The target was a DUF1307 domain-containing protein from Breznakia, with the sequence: MKKTIIGLLLCLILVGCSGSSNKTVCTFSKGSDSYEITITEDREKIGHVNYTITSVDEQYKDLKEDDVKSFETLMQQQVDGKKGIEIEVDAKDDALSITFKLDIQKLDTIPDVLLNSGKSLDELKVMTVKDFKKTLENEGATCK

The starting binder was a nanobody (VHH), with the sequence: EVQLVESGGGLVQAGGSLRLSCVASGISASLDGAAWYRQPPGNERDWVATIFDESIRYADSVKGRFTVSRDNAKNTLYLQMNSLEPEDTATYYCWDFISDIWGQGTLVTVSS

Residues are numbered sequentially along each chain, not by an antibody scheme. All structures were computed, and every statement about binding rests on a predicted interface rather than a measurement.

The site was largely helical. It had a polar side, formed by target D57, E58, Q59 and D67, and a hydrophobic patch around target F71, L74, M75 and the strand residue L96. On the polar side, binder Y37, T50, S55 and R57 made hydrogen bonds, while W47 lay against target E58 and Q59. Binder D32, F52, F97 and I98 met the patch. Each candidate was made from, and compared with, the best design so far, called the parent sequence.

The first candidate, D32L in CDR1, was predicted to bind far more weakly. The aspartate had rested against target L74. Leucine might seem a natural partner for another leucine, but the mutant could not be placed reliably on the target, leaving no contacts to explain the loss.

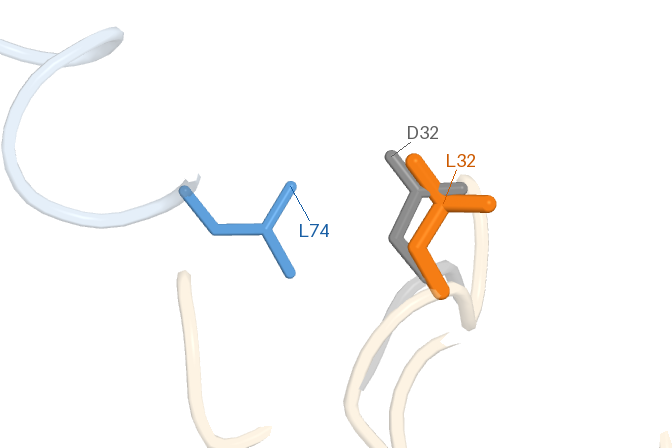
D32L overlaid on the parent pose beside target L74, with the old side chain in gray, the new one in orange and the target in blue. The close-ups each come from a single predicted structure, whose polar contacts are dashed; the description keeps to bonds found in a majority of the models.

With F52G in CDR2, the modelled interaction became much weaker. The phenylalanine had spanned target D67, S70, F71 and L74, and without it no dependable binding mode emerged. Glycine probably left this helical face uncovered, and may also have loosened the loop.

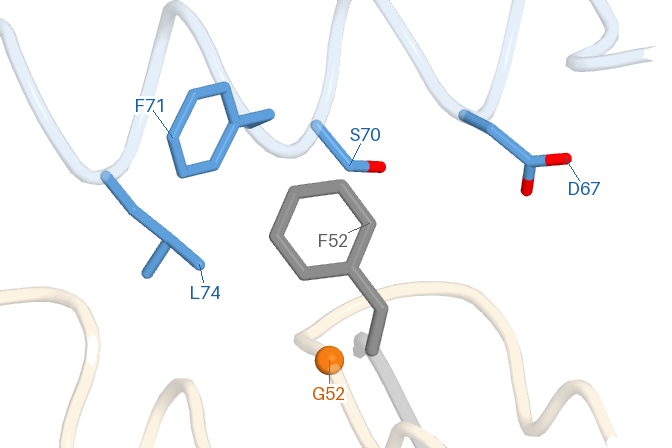
F52G with target D67, S70, F71 and L74.

The CDR3 mutation I98L was predicted to bind far more tightly, and this candidate became the parent sequence. Isoleucine had touched target F71 and L74, whereas leucine lay against L74 and Q78. Its neighbour, binder F97, gained target M75, L96 and I98, although binder F52 lost its packing against D67. Moving the side-chain branch one carbon outward apparently let the loop settle more fully onto the hydrophobic patch.

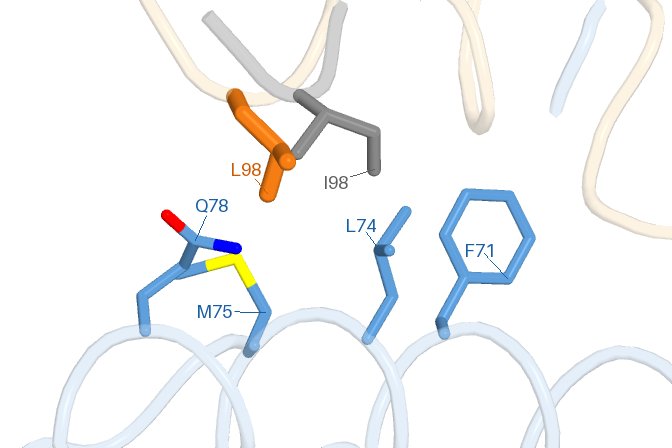
I98L among target F71, L74, M75 and Q78.

G33R in CDR1 greatly weakened the modelled interaction. The glycine had only grazed target L74, and the arginine variant found no convincing position. A long, charged side chain may not have fitted so close to the helix.

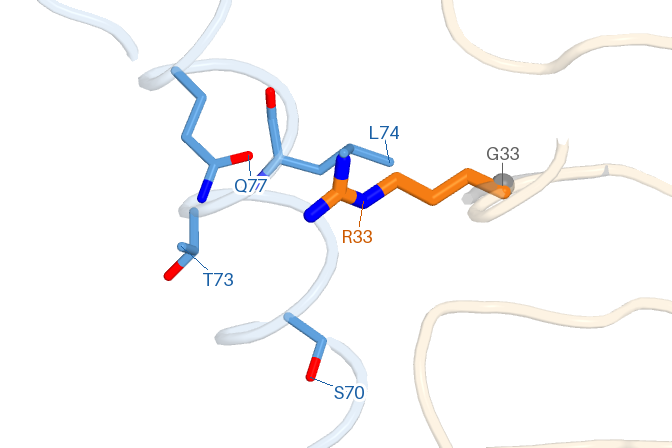
G33R superimposed on the parent pose, near target S70, T73, L74 and Q77.

The pair F52W/F97L was predicted to bind more tightly and was carried forward. The binder shifted, and the tryptophan kept target F71 and L74 while exchanging S70 for Y60, L63, D67 and L96. Binder L97 retained target F71 and M75 and met L8, but gave up L96 and I98. Binder D53 replaced D32 against target L74, and binder S55 and R57 packed against D67. The broad indole may have compensated for the smaller residue in CDR3, but neither mutation was tested alone.

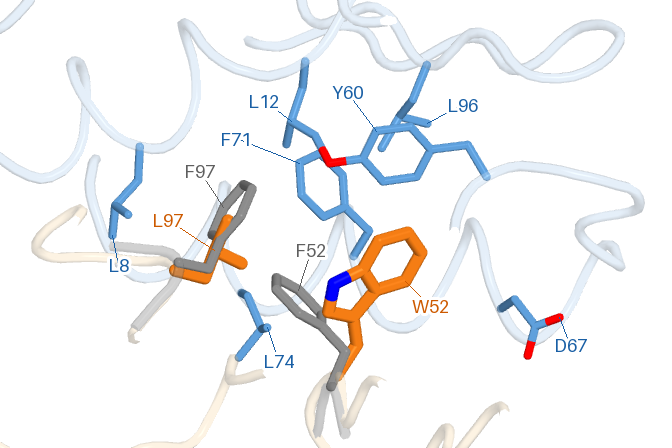
F52W/F97L with the earlier binder laid onto the new pose, showing target L8, Y60, D67, F71, L74 and L96.

For W52Y/R57H/A59F, all in CDR2, predicted binding was far weaker. The candidate replaced the widely contacting tryptophan and the arginine that had bonded to the backbone of target Q59, and it enlarged an alanine lying just within reach of target E58. No reliable complex was obtained, and the three effects could not be separated.

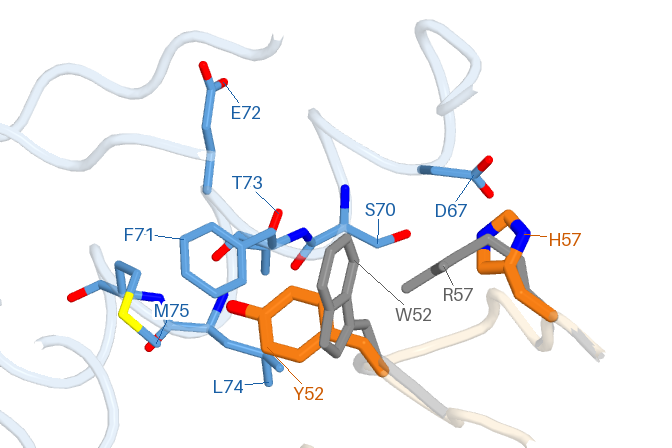
W52Y and R57H overlaid on the parent pose, with target D67, S70, F71 and L74.

T50Y/S55L/W95F made the modelled interaction much weaker. Binder T50 and S55 had hydrogen-bonded to target Q59 and D67 respectively, and W95 in CDR3 had leaned on target L8. The variant's placement was uncertain, but replacing two small hydroxyl residues with bulky ones plausibly disrupted the polar side of the interface.

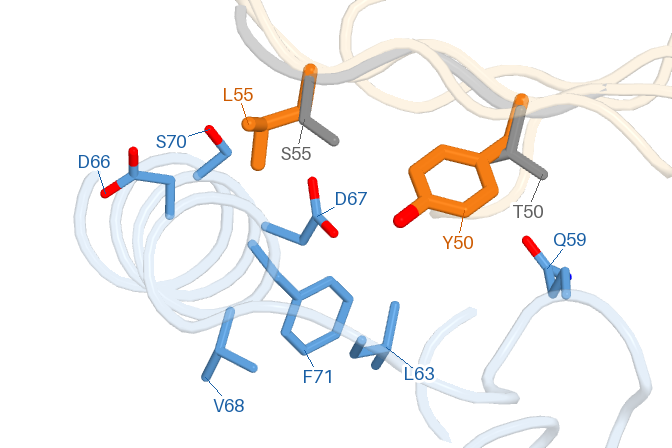
S55L and T50Y on the parent pose, near target Q59, L63, D67 and S70.

The CDR3 candidate D96I/S99R was predicted to bind more weakly. Binder D96 had made no lasting contact, S99 had merely brushed target T4, and neither replacement engaged the target. The hydrogen bond from binder Y37 to target D57 disappeared, suggesting an indirect effect of altered loop shape or charge.

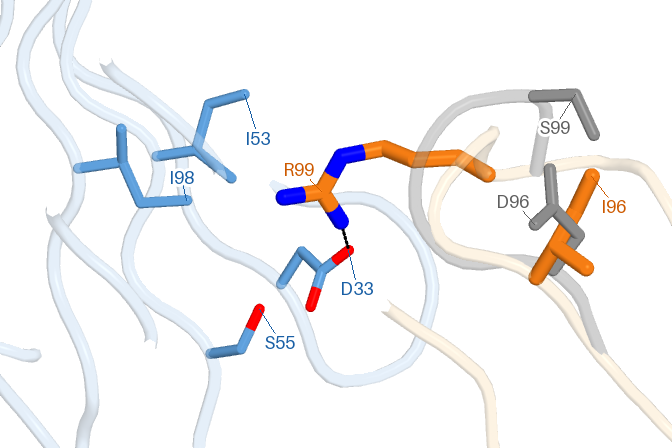
D96I/S99R with the earlier binder laid onto the new pose, showing target D33, I53, S55 and I98.

W52T/R57F brought a large fall in predicted binding strength, and no trustworthy arrangement of the complex was found. Threonine offered much less nonpolar surface to target F71 and L74 than tryptophan had, and phenylalanine could not reproduce the arginine's hydrogen bond to the target Q59 backbone. Either change could have been responsible.

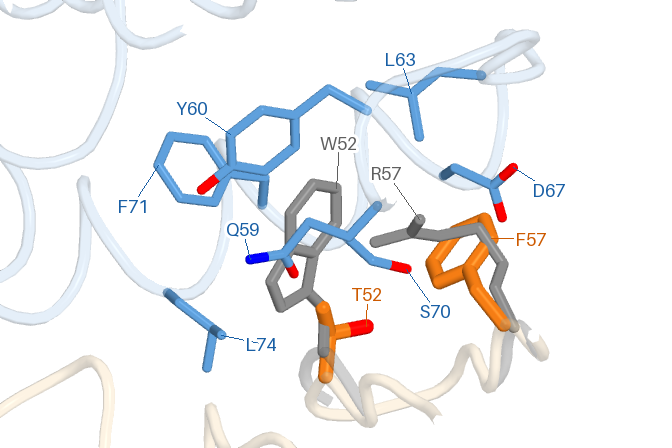
W52T/R57F superimposed on the parent pose, with target Q59, Y60, L63, D67, F71 and L74.

With R57L/L97F/S99D, the nanobody was expected to bind far more weakly. Binder L57 lay against target Q59 and Y60 without the backbone bond, F97 met target I6, F71 and L74, and D99 had no steady partner. In the shifted pose, binder W52 gained hydrogen bonds to target S70 and the D67 backbone, but framework Y37 lost its bonds to target D57 and Q59, and binder W47 left E58. The new bonds apparently could not repay the loss of this polar anchorage.

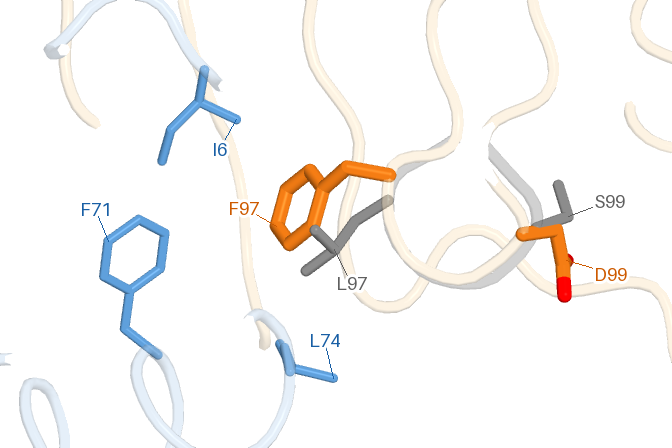
L97F and S99D with the earlier binder laid onto the new pose, beside target I6, F71 and L74.

W52F/E54A/L97F weakened the modelled interaction. As the pose shifted, binder F52 held only target F71, F97 covered F71, M75 and L96, and A54 lost the glutamate's faint contact with target S70. Binder D32 and L98 returned to target L74, while S55 and R57 ceased packing against target D67. The candidate largely reversed the earlier double mutation, and thinner CDR2 coverage may explain the result.

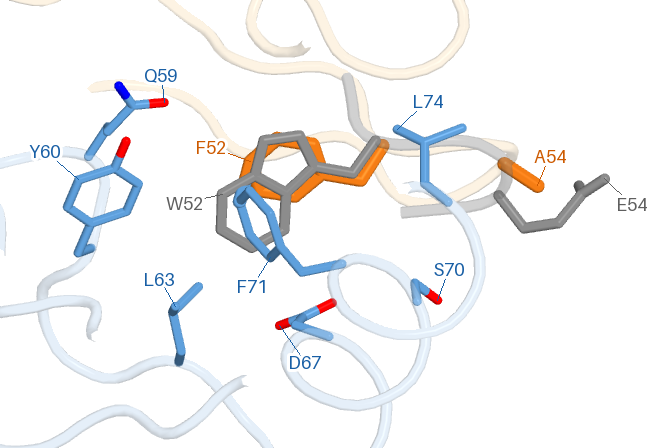
W52F and E54A with target Y60, L63, D67, S70, F71 and L74.

The single mutation S99T was predicted to bind more weakly. The serine's marginal contact with target T4 vanished, as did the packing of binder W52 against target L74 and of binder S55 against D67. The added methyl group may have nudged CDR3 and thereby the rest of the interface.

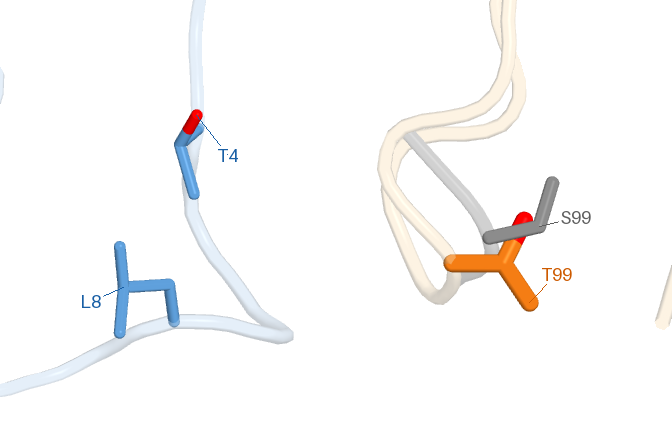
S99T near target T4 and L8.

W52V/E54D/L97F strengthened the modelled interaction and gave the next parent sequence. The pose shifted, with binder V52 sitting against target S70, F71 and L74, and F97 against F71, L74, M75 and L96. Binder D32 and L98 regained target L74 as D53 left it, and D54 made no steady contact. This candidate differed from W52F/E54A/L97F only at positions 52 and 54. A compact valine may have fitted the helix better alongside F97, although an indirect contribution from the aspartate could not be excluded.

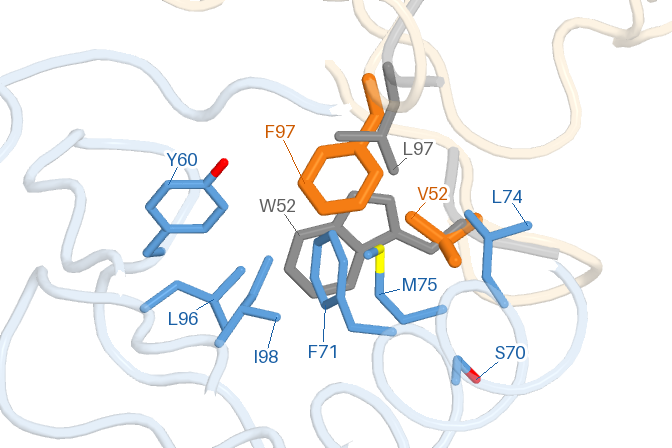
W52V and L97F among target S70, F71, L74, M75 and L96.

V52A was predicted to bind more weakly. Alanine kept target F71 but no longer reached S70 or L74, and binder F97 lost target L96. New packing by binder S55 against target D67 and by L98 against M75 did not make up the difference, suggesting that valine's two methyl groups filled useful space.

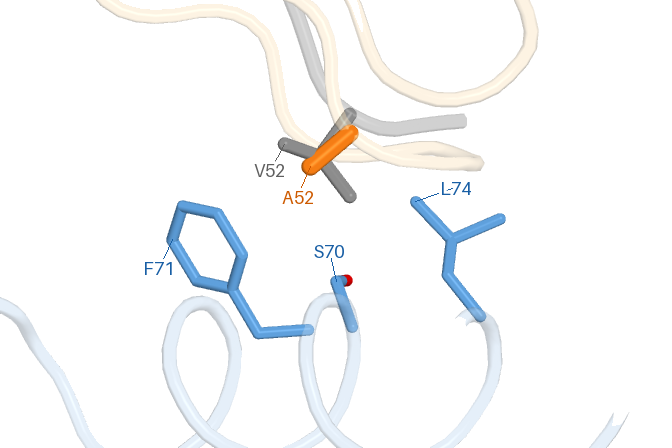
V52A facing target S70, F71 and L74.

For I27S/V52M/R57I, the modelled interaction was much weaker. The binder adopted a different pose, with M52 against target L63 and F71 and away from S70 and L74. Binder I57 touched target Q59 and Y60 but lacked the backbone hydrogen bond. Position 27 in CDR1 had no steady contact before or after, so the CDR2 mutations were the likelier causes.

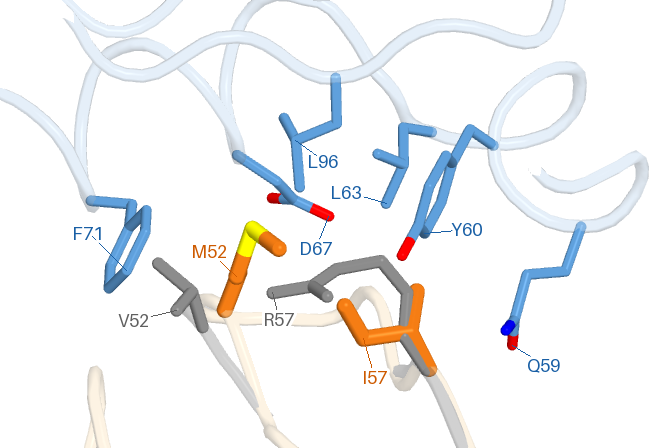
R57I and V52M with the earlier binder laid onto the new pose, showing target Q59, Y60, L63, D67 and F71.

S99K was expected to bind far more weakly. The lysine formed a hydrogen bond to target Q78, and binder L98 gained M75, but binder F97 lost target L74, M75 and L96. The added polar contact seems to have come at the expense of more valuable hydrophobic packing.

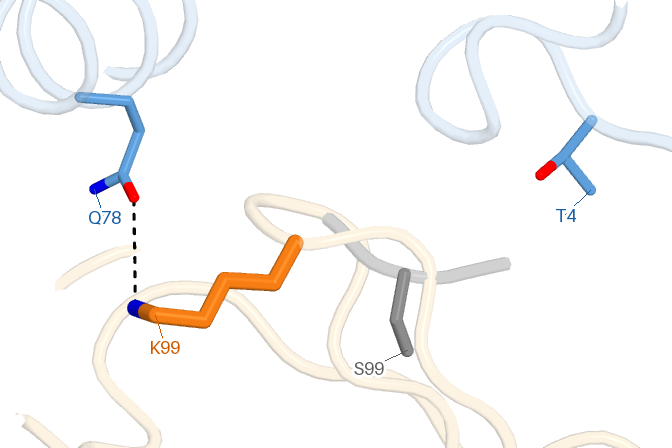
S99K with target T4 and Q78.

S28G/S55T left predicted binding essentially unchanged, and the parent sequence was retained. Binder position 28 stayed uninvolved, while T55 only skimmed target D67 and S70, without the serine's hydrogen bond to D67. That bond therefore appeared dispensable.

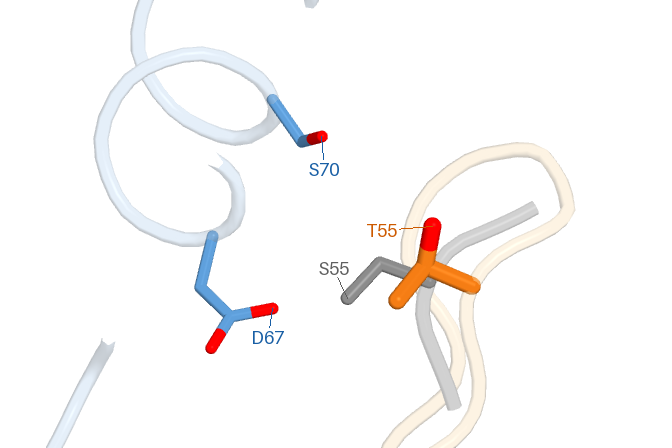
S55T beside target D67 and S70.

With A59Y/D100M, the modelled interaction became far weaker. Neither binder A59 in CDR2 nor D100 in CDR3 had held a steady contact, and the variant could not be positioned with confidence. The contacts did not explain this result.

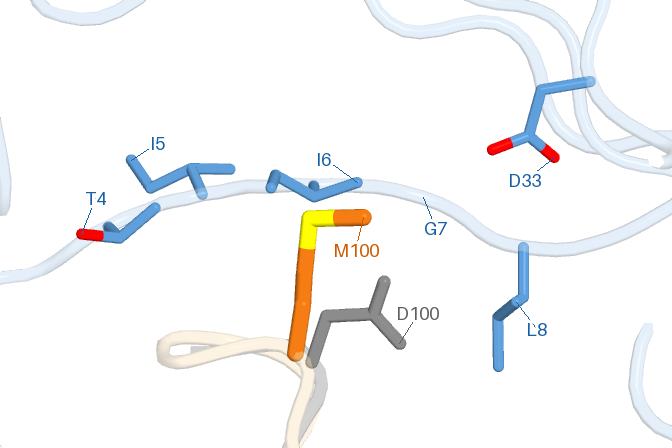
D100M overlaid on the parent pose, near target T4, I6, L8 and D33.

The best design overall came from the W52V/E54D/L97F candidate. It differed from the starting nanobody by F52V/E54D/I98L and was predicted to bind far more tightly, with a confidently modelled interface. Its sequence was: EVQLVESGGGLVQAGGSLRLSCVASGISASLDGAAWYRQPPGNERDWVATIVDDSIRYADSVKGRFTVSRDNAKNTLYLQMNSLEPEDTATYYCWDFLSDIWGQGTLVTVSS

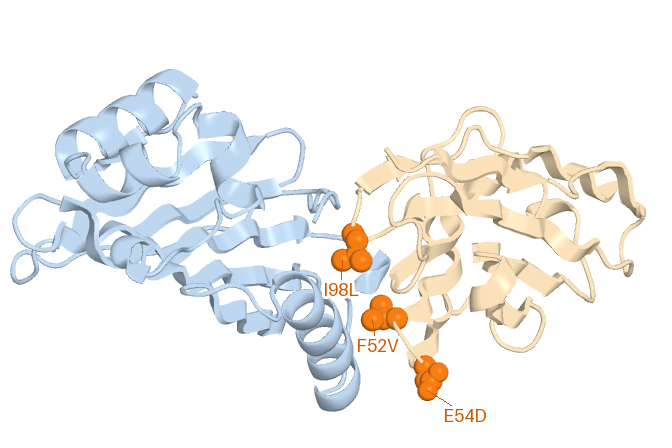
The final complex, with the target in pale blue, the binder in pale orange and the side chains of F52V/E54D/I98L as orange spheres.

Taken together, the predictions favoured close hydrophobic coverage of target F71, L74, M75 and L96. Leucine at binder position 98 gave the only gain traceable to a single mutation. Positions 52 and 97 seemed to work as a pair, doing best with one aromatic and one aliphatic side chain, particularly V52 with F97. On the polar side, the predictions favoured keeping binder Y37 and T50 as hydrogen-bond partners for the target D57–Q59 segment, W47 packed against it, and R57 bonded to its backbone. Every candidate lacking that arginine was predicted to bind far more weakly, although each carried other mutations too.

The predictions disfavoured shrinking binder position 52 to alanine or glycine, and placing leucine at 32 or arginine at 33 beside target L74. They also favoured leaving serine at 99, since every candidate that altered it fared worse, even one that gained a hydrogen bond to the target.